The target is the Antitoxin SocA-like Panacea domain-containing protein from Rhodobacterales.

Target sequence: MSAQTIADDVLKLAKRRRLALTPMQLMKLVYIAYGWHLAMQGSKLFNERIEAWKYGPVIPDLYQATKHFGGSAIPAHLIANAPTSHPELEAFLDSIVENYGKYSGVALSNLTHRAGTPWHRVYRPNVLNIEIPDEFIREHYQQGLDARRATAAAN

Starting minibinder: MESKEEKVELYLKAMEEFGDLGDLEELIEFAKKMIKEDEEEEDEEDDIEKVFKKEFKEDLKLYKKIYKIMKKRKEKQ

This is the structural model for those sequences.
């Protein structure tokens, strides 16, 4: 599954929820989905590189596909004949949109910039093409998953 | 495409449900810091992330409007 295919599904699901995503919102939601999927399923959602840029985690191939929209909302899809996700994957991505789609690009960028995050651990100013290791991403989102399980057990 | 007024209402709702003025102040300061660092760089035309910088500038304007609204509403309570 490519990052653009995942992005198209996120855009479709956001549209169903009447959310118009900007390039930064889309980029961060796709990254966040990758992180949760890696922790929850133990497998990569896509194989494209994830890099640490100034404004947070970026999938460069997706950035190139979306940069011409500027700060404006992206249409419902990037690929004219985007494939349909499997029901389980669609439900997962819908949950990501539900939980994170209400936040601005600034808010999502800020979330990824916090100390201890995978981006923060690797980012260096003025250094290009820094890859964010899957080990850091999995570790971070596993901690988030453990925290959710502890809250559910307490309730 | 949503109007700026519709975007303000969307983000205002999110902040009122899940945030407070302190959380909004943090986001405003974060955006200001990111924008200021880019303005101090002489290579703005070569900034490969200038699309994200533009989005930050627009969101900062919206956040300032939302901050004023939330502050007025809190003062009336």
């Amino acid at each position: 599954m490519s990052a653009q295919t995942i992005a198209d599904d996120v855009l479709k699901l956001a549209k169903r929820r009447r959310l118009a995503l900007t390039p930064m919102q889309l980029m961060k939601l796709v990254y966040i989905a990758y992180g949760w999927h890696l922790a929850m399923q133990g497998s990569k959602l896509f194989n494209e590189r994830i890099e640490a840029w100034k404004y947070g985690p970026v999938i460069p191939d997706l950035y190139q596909a979306t940069k011409h929209f500027g700060g404006s909302a992206i249409p419902a899809h990037l690929i004219a004949n985007a494939p349909t996700s499997h029901p389980e994957l669609e439900a997962f991505l819908d949950s990501i949109v539900e939980n994170y789609g209400k936040y601005s690009g600034v808010a999502l960028s800020n979330l990824t910039h916090r100390a201890g995050t995978p981006w923060h651990r690797v980012y260096r100013p003025n250094v290009l093409n820094i890859e964010i290791p899957d080990e850091f991403i999995r570790e971070h989102y596993q901690q988030g998953l453990d925290a959710r399980r502890a809250t559910a057990a307490a309730n | 495409m949503e109007s700026k007024e519709e975007k303000v209402e969307l983000y205002l709702k999110a902040m009122e449900e899940f945030g407070d003025l302190g959380d909004l102040e943090e986001l405003i300061e974060f955006a200001k810091k990111m924008i200021k660092e880019d303005e101090e760089e002489e290579d703005e035309e070569d900034d490969i992330e200038k699309v994200f910088k533009k989005e930050f500038k627009e969101d900062l304007k919206l956040y300032k409007k939302i901050y004023k609204i939330m502050k007025k509403r809190k003062e009336k309570q």

All structures and binding outcomes here were predicted by computation, and none was measured.

The first variant changed the binder's E to L at position 55 and D to E at position 59, and it was a poorer predicted binder than the start. L55 still lay against the target's T22 and M24 and reached G71, but gave up the glutamate's hydrogen bonds. The longer E59 added hydrogen bonds to the target's S104 and the G105 backbone. Those gains may not have covered the losses, which included binder F18's contact with target K102.

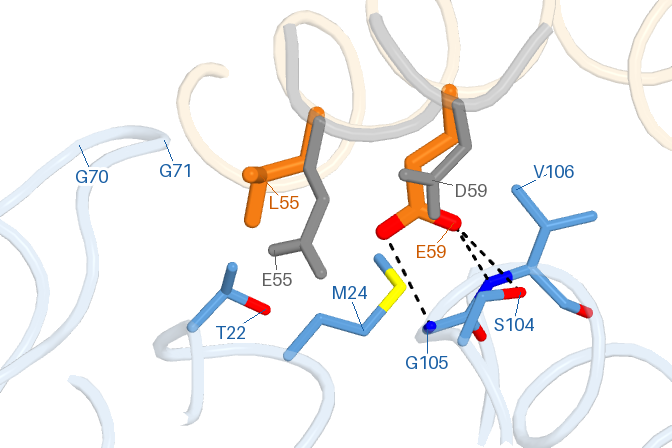
E to L at 55 and D to E at 59 near target T22, M24 and S104 to V106, with old side chains gray, new ones orange and target residues blue. Here and below, any dashes link polar atoms that lie close in one sampled model; only those that persist from model to model count as bonds in the text.

Substituting L to F at position 10, V to P at 51 and D to E at 59 left the likelihood of binding about the same, by the model. F10 and P51 kept their predecessors' contacts. E59 again gained hydrogen bonds, while binder Y63 stopped packing against target S104. The starting design stayed in place.

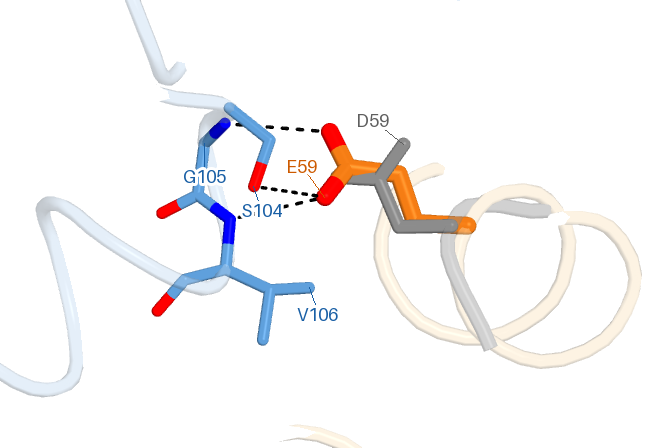
D to E at 59, beside target S104, G105 and V106.

E to Q at position 2, A to Y at 14, F to H at 30 and E to V at 49 together gave a poorer predicted binder. Y14 gained a hydrogen bond to target Y103, and Q2 settled against A20. However, H30 lost the phenylalanine's contact with target V106, and V49 only grazed target Y55. The old glutamate had rested along the target's W53 to Y55 and hydrogen-bonded to the backbone there, which a valine side chain cannot do.

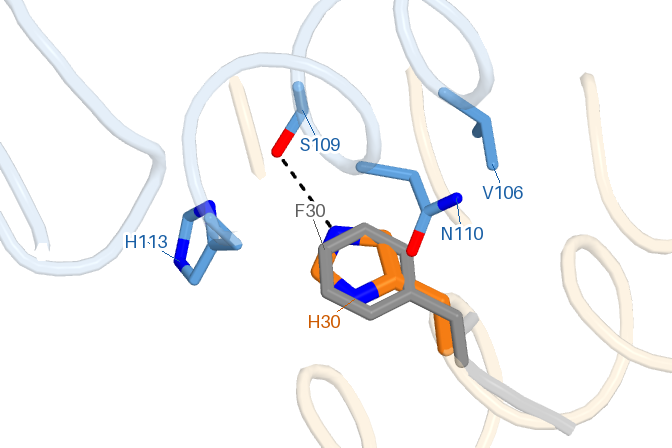
F to H at 30, with target V106, S109, N110 and H113.

With E to D at position 2 and F to M at 56, the design was neither more nor less likely to bind, by the model. Position 2 had hardly been in contact anyway. M56 kept the target's Y55 and V106 but lost M24 and S109, suggesting that a flexible hydrophobic side chain could stand in for the ring. Neither substitution was kept.

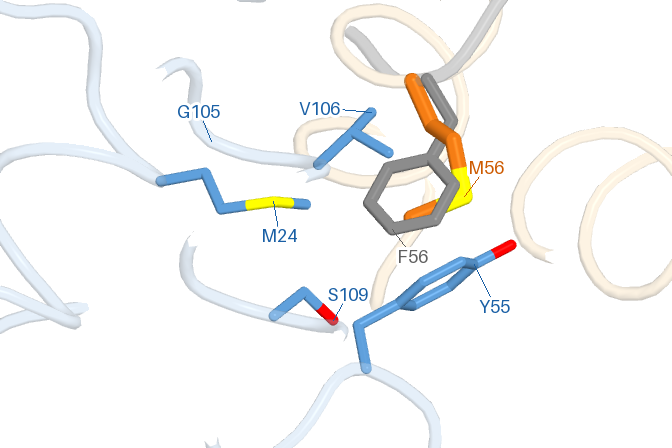
F to M at 56, among target M24, Y55, V106 and S109.

The next variant carried A to H at position 14, F to N at 18 and K to L at 53, and was a better predicted binder. In the first helix, H14 reached the target's Y103, where alanine had only brushed K102. N18 gave up the contact with target K102, and L53 scarcely met target Y55. The new histidine contact was a plausible source of the gain, though it was not tested alone. This became the best design so far.

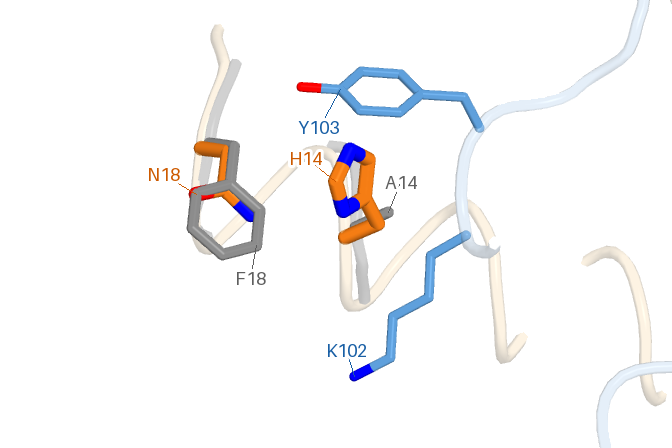
A to H at 14 and F to N at 18, near target K102 and Y103.

K to Y at position 7, I to S at 48 and F to Y at 56 made binding far less likely, by the model. No reliable bound arrangement emerged, so only the old contacts offered clues. I48 had leaned on the target's W53, and F56 had sat among its M24, Y55 and V106. Shrinking the former or adding a hydroxyl in the latter's largely hydrophobic surroundings could have been costly.

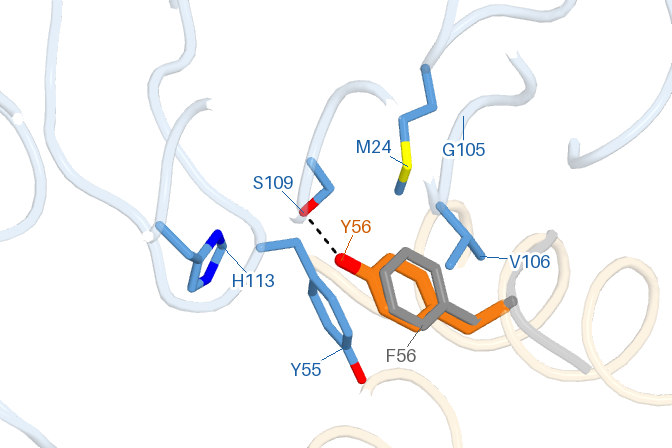
F to Y at 56, with target M24, Y55, V106 and S109.

Changing F to Y at position 52 and E to D at 55 produced about as good a predicted binder as the best design so far. Y52 kept the ring's contacts with target M24, Y55, V58 and Y63 and added P23. D55 still hydrogen-bonded to target T22, but no longer to the M24 backbone. Both conservative substitutions appeared tolerable, and neither was carried forward.

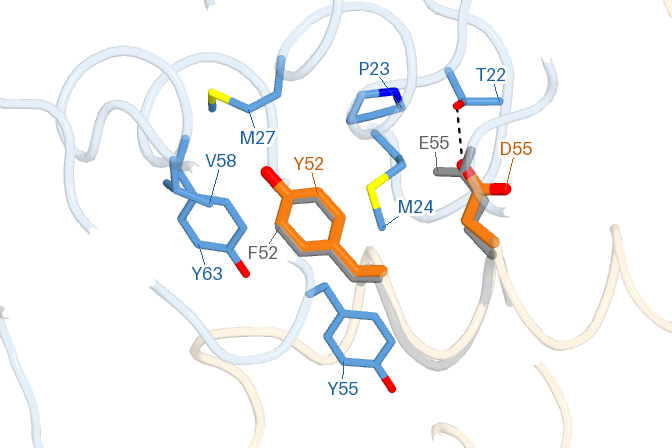
F to Y at 52 and E to D at 55, with target T22, P23, M24, Y55, V58 and Y63.

A variant with M to L at position 34, E to L at 55, D to E at 59 and L to I at 62 was more likely to bind, by the model. L55 traded hydrogen bonds for broader packing over the target's T22, P23, M24 and G71. E59 hydrogen-bonded to target S104 and the backbone of G105 and V106, a helix start where free amide groups typically welcome a carboxylate. L34 kept target Y55 but lost K54, and I62 made no lasting contact. The same substitutions at 55 and 59 had fared poorly on the starting design, so their value apparently depended on the surrounding sequence. All four went into the new best design so far.

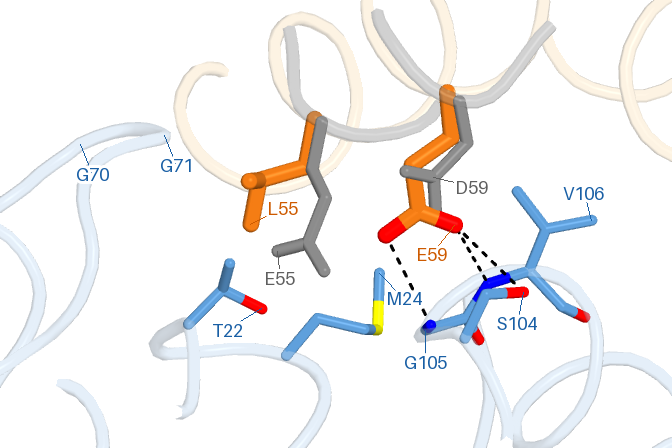
E to L at 55 and D to E at 59, with target T22, M24, G71 and S104 to V106.

E to Y at position 26 with F to I at 56 yielded a poorer predicted binder. Y26 gained a hydrogen bond to target N110, but I56 fell short of S109, and other contacts shifted. Methionine at 56 had also lost S109 with no overall penalty, so the branched shape of isoleucine, or the tyrosine at 26, was a likelier cause.

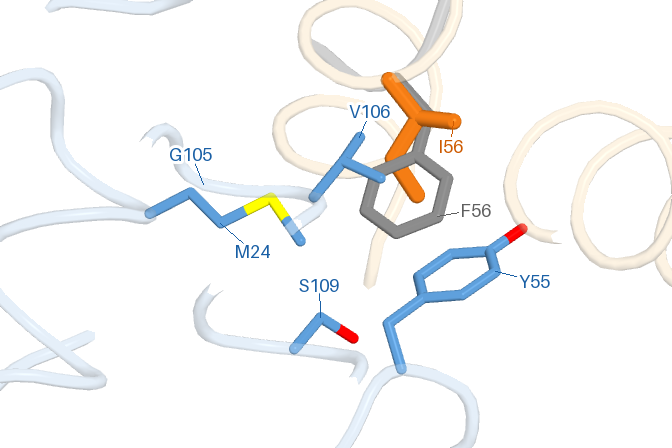
F to I at 56, among target M24, Y55, V106 and S109.

Binding became much less likely, by the model, after F to N at position 30, E to Y at 49 and L to H at 55. The complex could not be placed with confidence. The variant had removed a ring lying along the target's V106 to H113, a glutamate bonded to its K54 backbone and a leucine covering its T22 to M24, perhaps too much to lose at once.

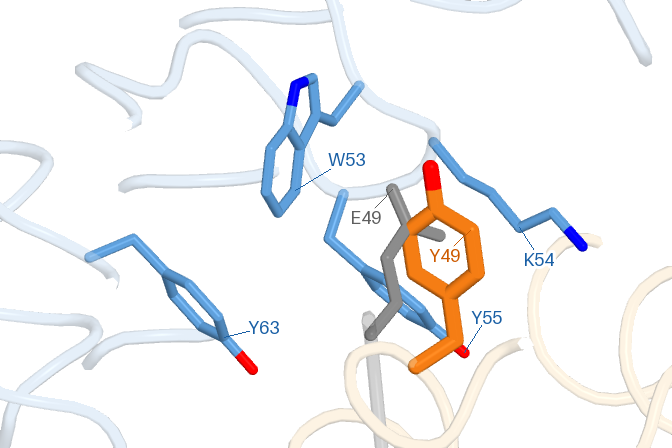
E to Y at 49, beside target W53, K54 and Y55.

D to Y at position 43, E to V at 49, F to W at 56 and E to K at 58 made a far poorer predicted binder. Again there was no dependable bound structure. Positions 43 and 58 had contributed little contact, so suspicion fell on the loss of E49's backbone hydrogen bond and on tryptophan crowding the space between target M24, Y55 and V106.

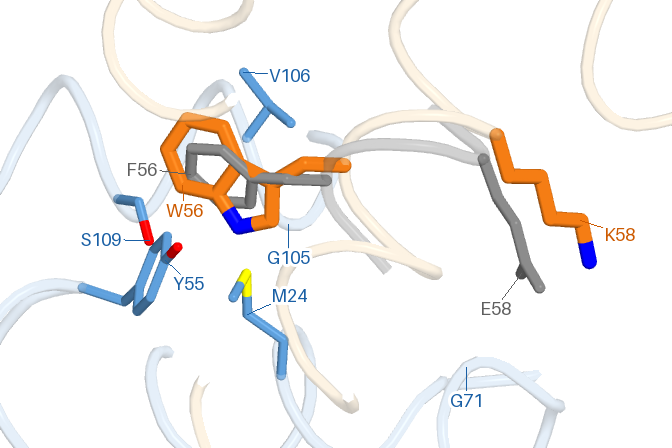
F to W at 56 and E to K at 58, with target M24, Y55, G71 and V106.

Another variant combined L to Y at position 10, H to A at 14, L to M at 34 and E to D at 59, and was far less likely to bind, by the model. A14 lost the target's K102 and Y103. D59, one carbon shorter, lost its hydrogen bonds to target S104 through V106. M34 regained target K54 and Y10 made only glancing contacts. The result fitted the idea that reach mattered at 14 and 59, without separating them.

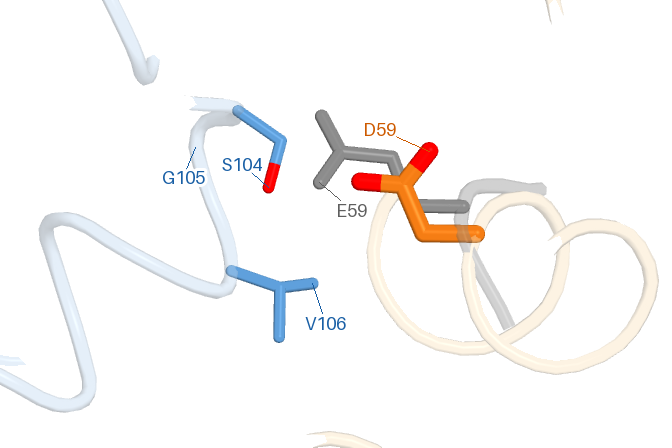
E to D at 59, beside target S104, G105 and V106.

The pairing of H to I at position 14 and D to F at 38 was a much poorer predicted binder. I14 kept target Y103 but lost K102. F38, in the second helix, still touched the target's K54 and Y55, but could form neither the aspartate's salt bridge with the lysine nor its hydrogen bond to the tyrosine. This spot seemed to need charge more than bulk.

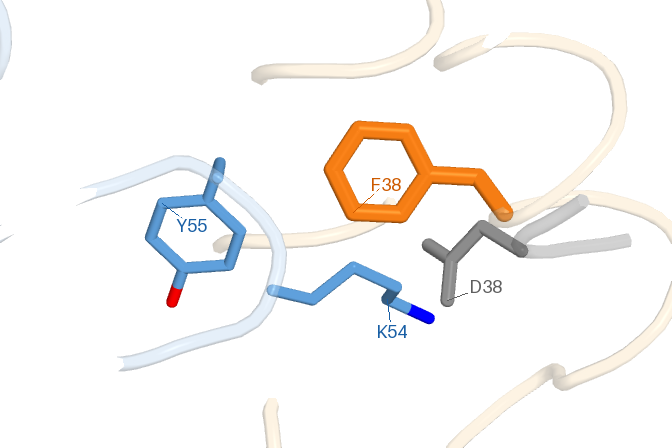
D to F at 38, next to target K54 and Y55.

With L to N at position 27, E to A at 49 and E to Q at 59, binding was less likely, by the model. N27 swapped packing against target N110 for a hydrogen bond, and A49 retained only target Y55. Q59 was about as long as glutamate yet made none of its hydrogen bonds, hinting that the carboxylate mattered as well as length. Binder F30 and A31 also slipped off target V106.

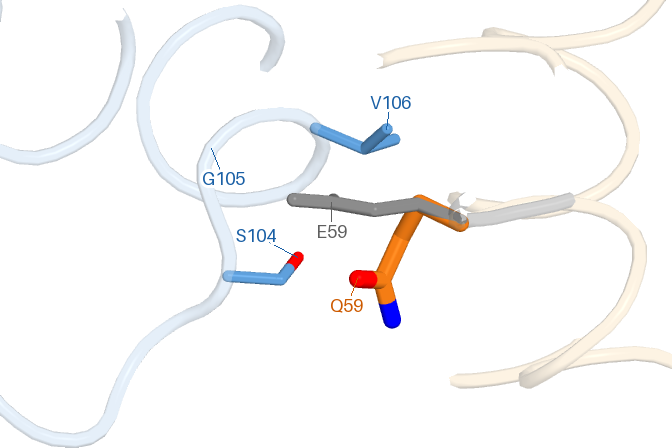
E to Q at 59, beside target S104, G105 and V106.

A far poorer predicted binder came from A to E at position 31, L to F at 34, K to E at 50 and F to Y at 52. No trustworthy complex was obtained. Tyrosine at 52 had been tolerated earlier, and K50 had been marginal. Likelier problems were a charge where A31 had met target V106, or a bulkier residue where L34 had met target Y55.

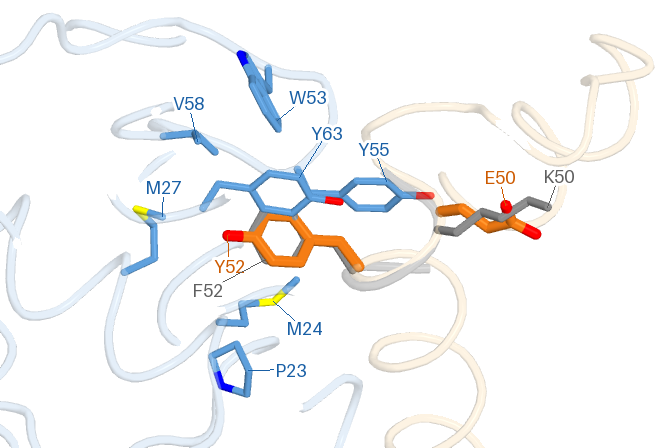
F to Y at 52 and K to E at 50, with target M24, W53, Y55, V58 and Y63.

H to W at position 14 plus E to W at 49 left the design far less likely to bind, by the model. Both tryptophans lay against the same target residues as their predecessors, but W49 lacked the hydrogen bond to the target's K54 backbone. Binder Y11 also lost its hydrogen bond to target Q25. Larger rings apparently did not make up for these polar contacts.

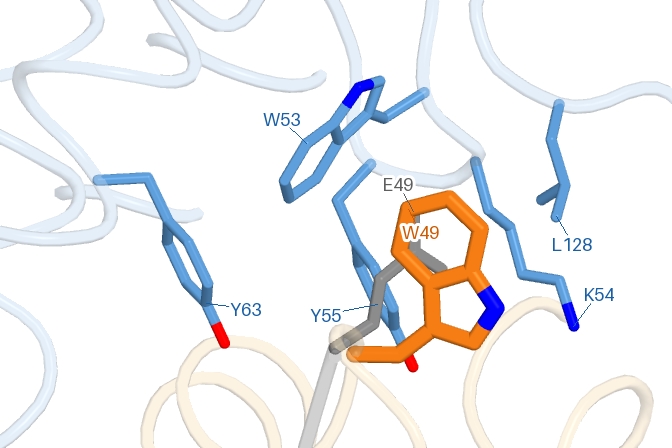
E to W at 49, with target W53, K54, Y55 and Y63.

Substituting L to E at position 34, I to W at 48 and E to R at 59 gave a much poorer predicted binder. The model found no convincing way to seat it. Arginine would suit the backbone amides of target G105 and V106 poorly, and E34 put a charge where leucine had met target Y55, but the causes could not be separated.

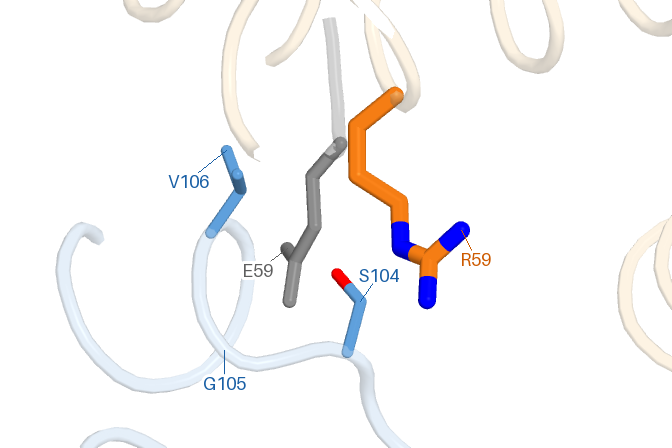
E to R at 59, beside target S104, G105 and V106.

D to N at position 47 and E to K at 58 made the design more likely to bind, by the model. Loop residue 47 went from grazing target Y63 to no stable contact. In the third helix, K58 rested against target G71 and hydrogen-bonded to its backbone, which glutamate had scarcely reached. A lysine amine suits an exposed backbone carbonyl, though removing acidic charges may also have helped. This became the best design so far.

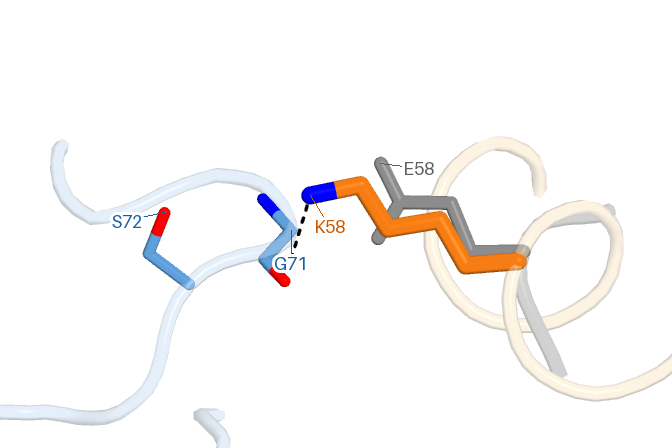
E to K at 58, near target G71 and S72.

M to S at position 1, I to K at 48 and V to P at 51 resulted in a poorer predicted binder. Position 1 stayed away from the target, while K48 kept the backbone hydrogen bond to target Y63 and added contact with W53. P51 held target K67 but lost Y63 and G70. Proline had been tolerated there earlier, so the contacts did not fully explain the decline.

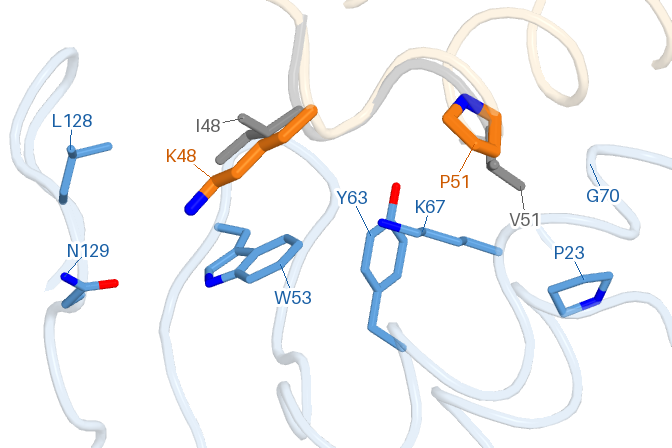
V to P at 51 and I to K at 48, with target W53, Y63, K67 and G70.

The best design overall was the one that gained N47 and K58, a far better predicted binder than the start, with a confidently modelled interface. It also retained H14, N18, L34, L53, L55, E59 and I62.

Final sequence: MESKEEKVELYLKHMEENGDLGDLEELIEFAKKLIKEDEEEEDEEDNIEKVFLKLFKKELKIYKKIYKIMKKRKEKQ

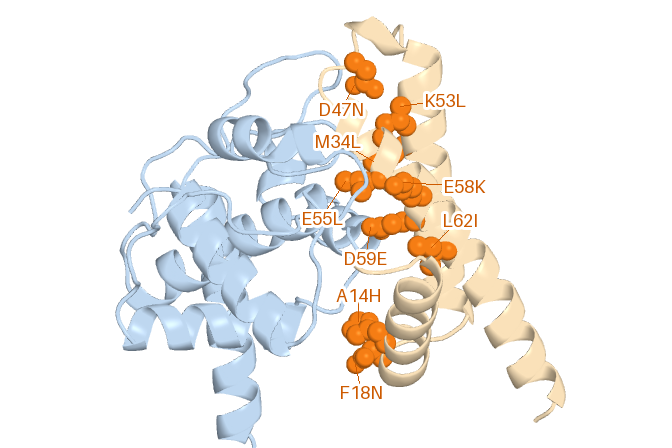
The whole final complex, with the target pale blue, the binder pale orange and side chains that differ from the start as orange spheres.

For this target, the predictions favored a hydrophobic center made of the binder's F30, L34, F52, L55 and F56, covering the target's M24, Y55 and V106, with a small A31 beside them. Tyrosine at 52 and methionine at 56 appeared acceptable. Around that center, they favored acidic side chains on the binder: D38 for the target's K54 and Y55, E49 for the backbone of those residues, and E59 for S104 through V106. At the edges, the preferred designs had binder H14 against target K102 and Y103, and binder K58 at the target's G71 backbone.

The predictions disfavored variants that replaced D38 or E49, shortened, neutralized or reversed the charge of E59, put polar residues at 30, added charge at 31 or 34, or placed isoleucine or larger rings at 56. Because substitutions always came in groups, each of these position-level preferences remained an inference.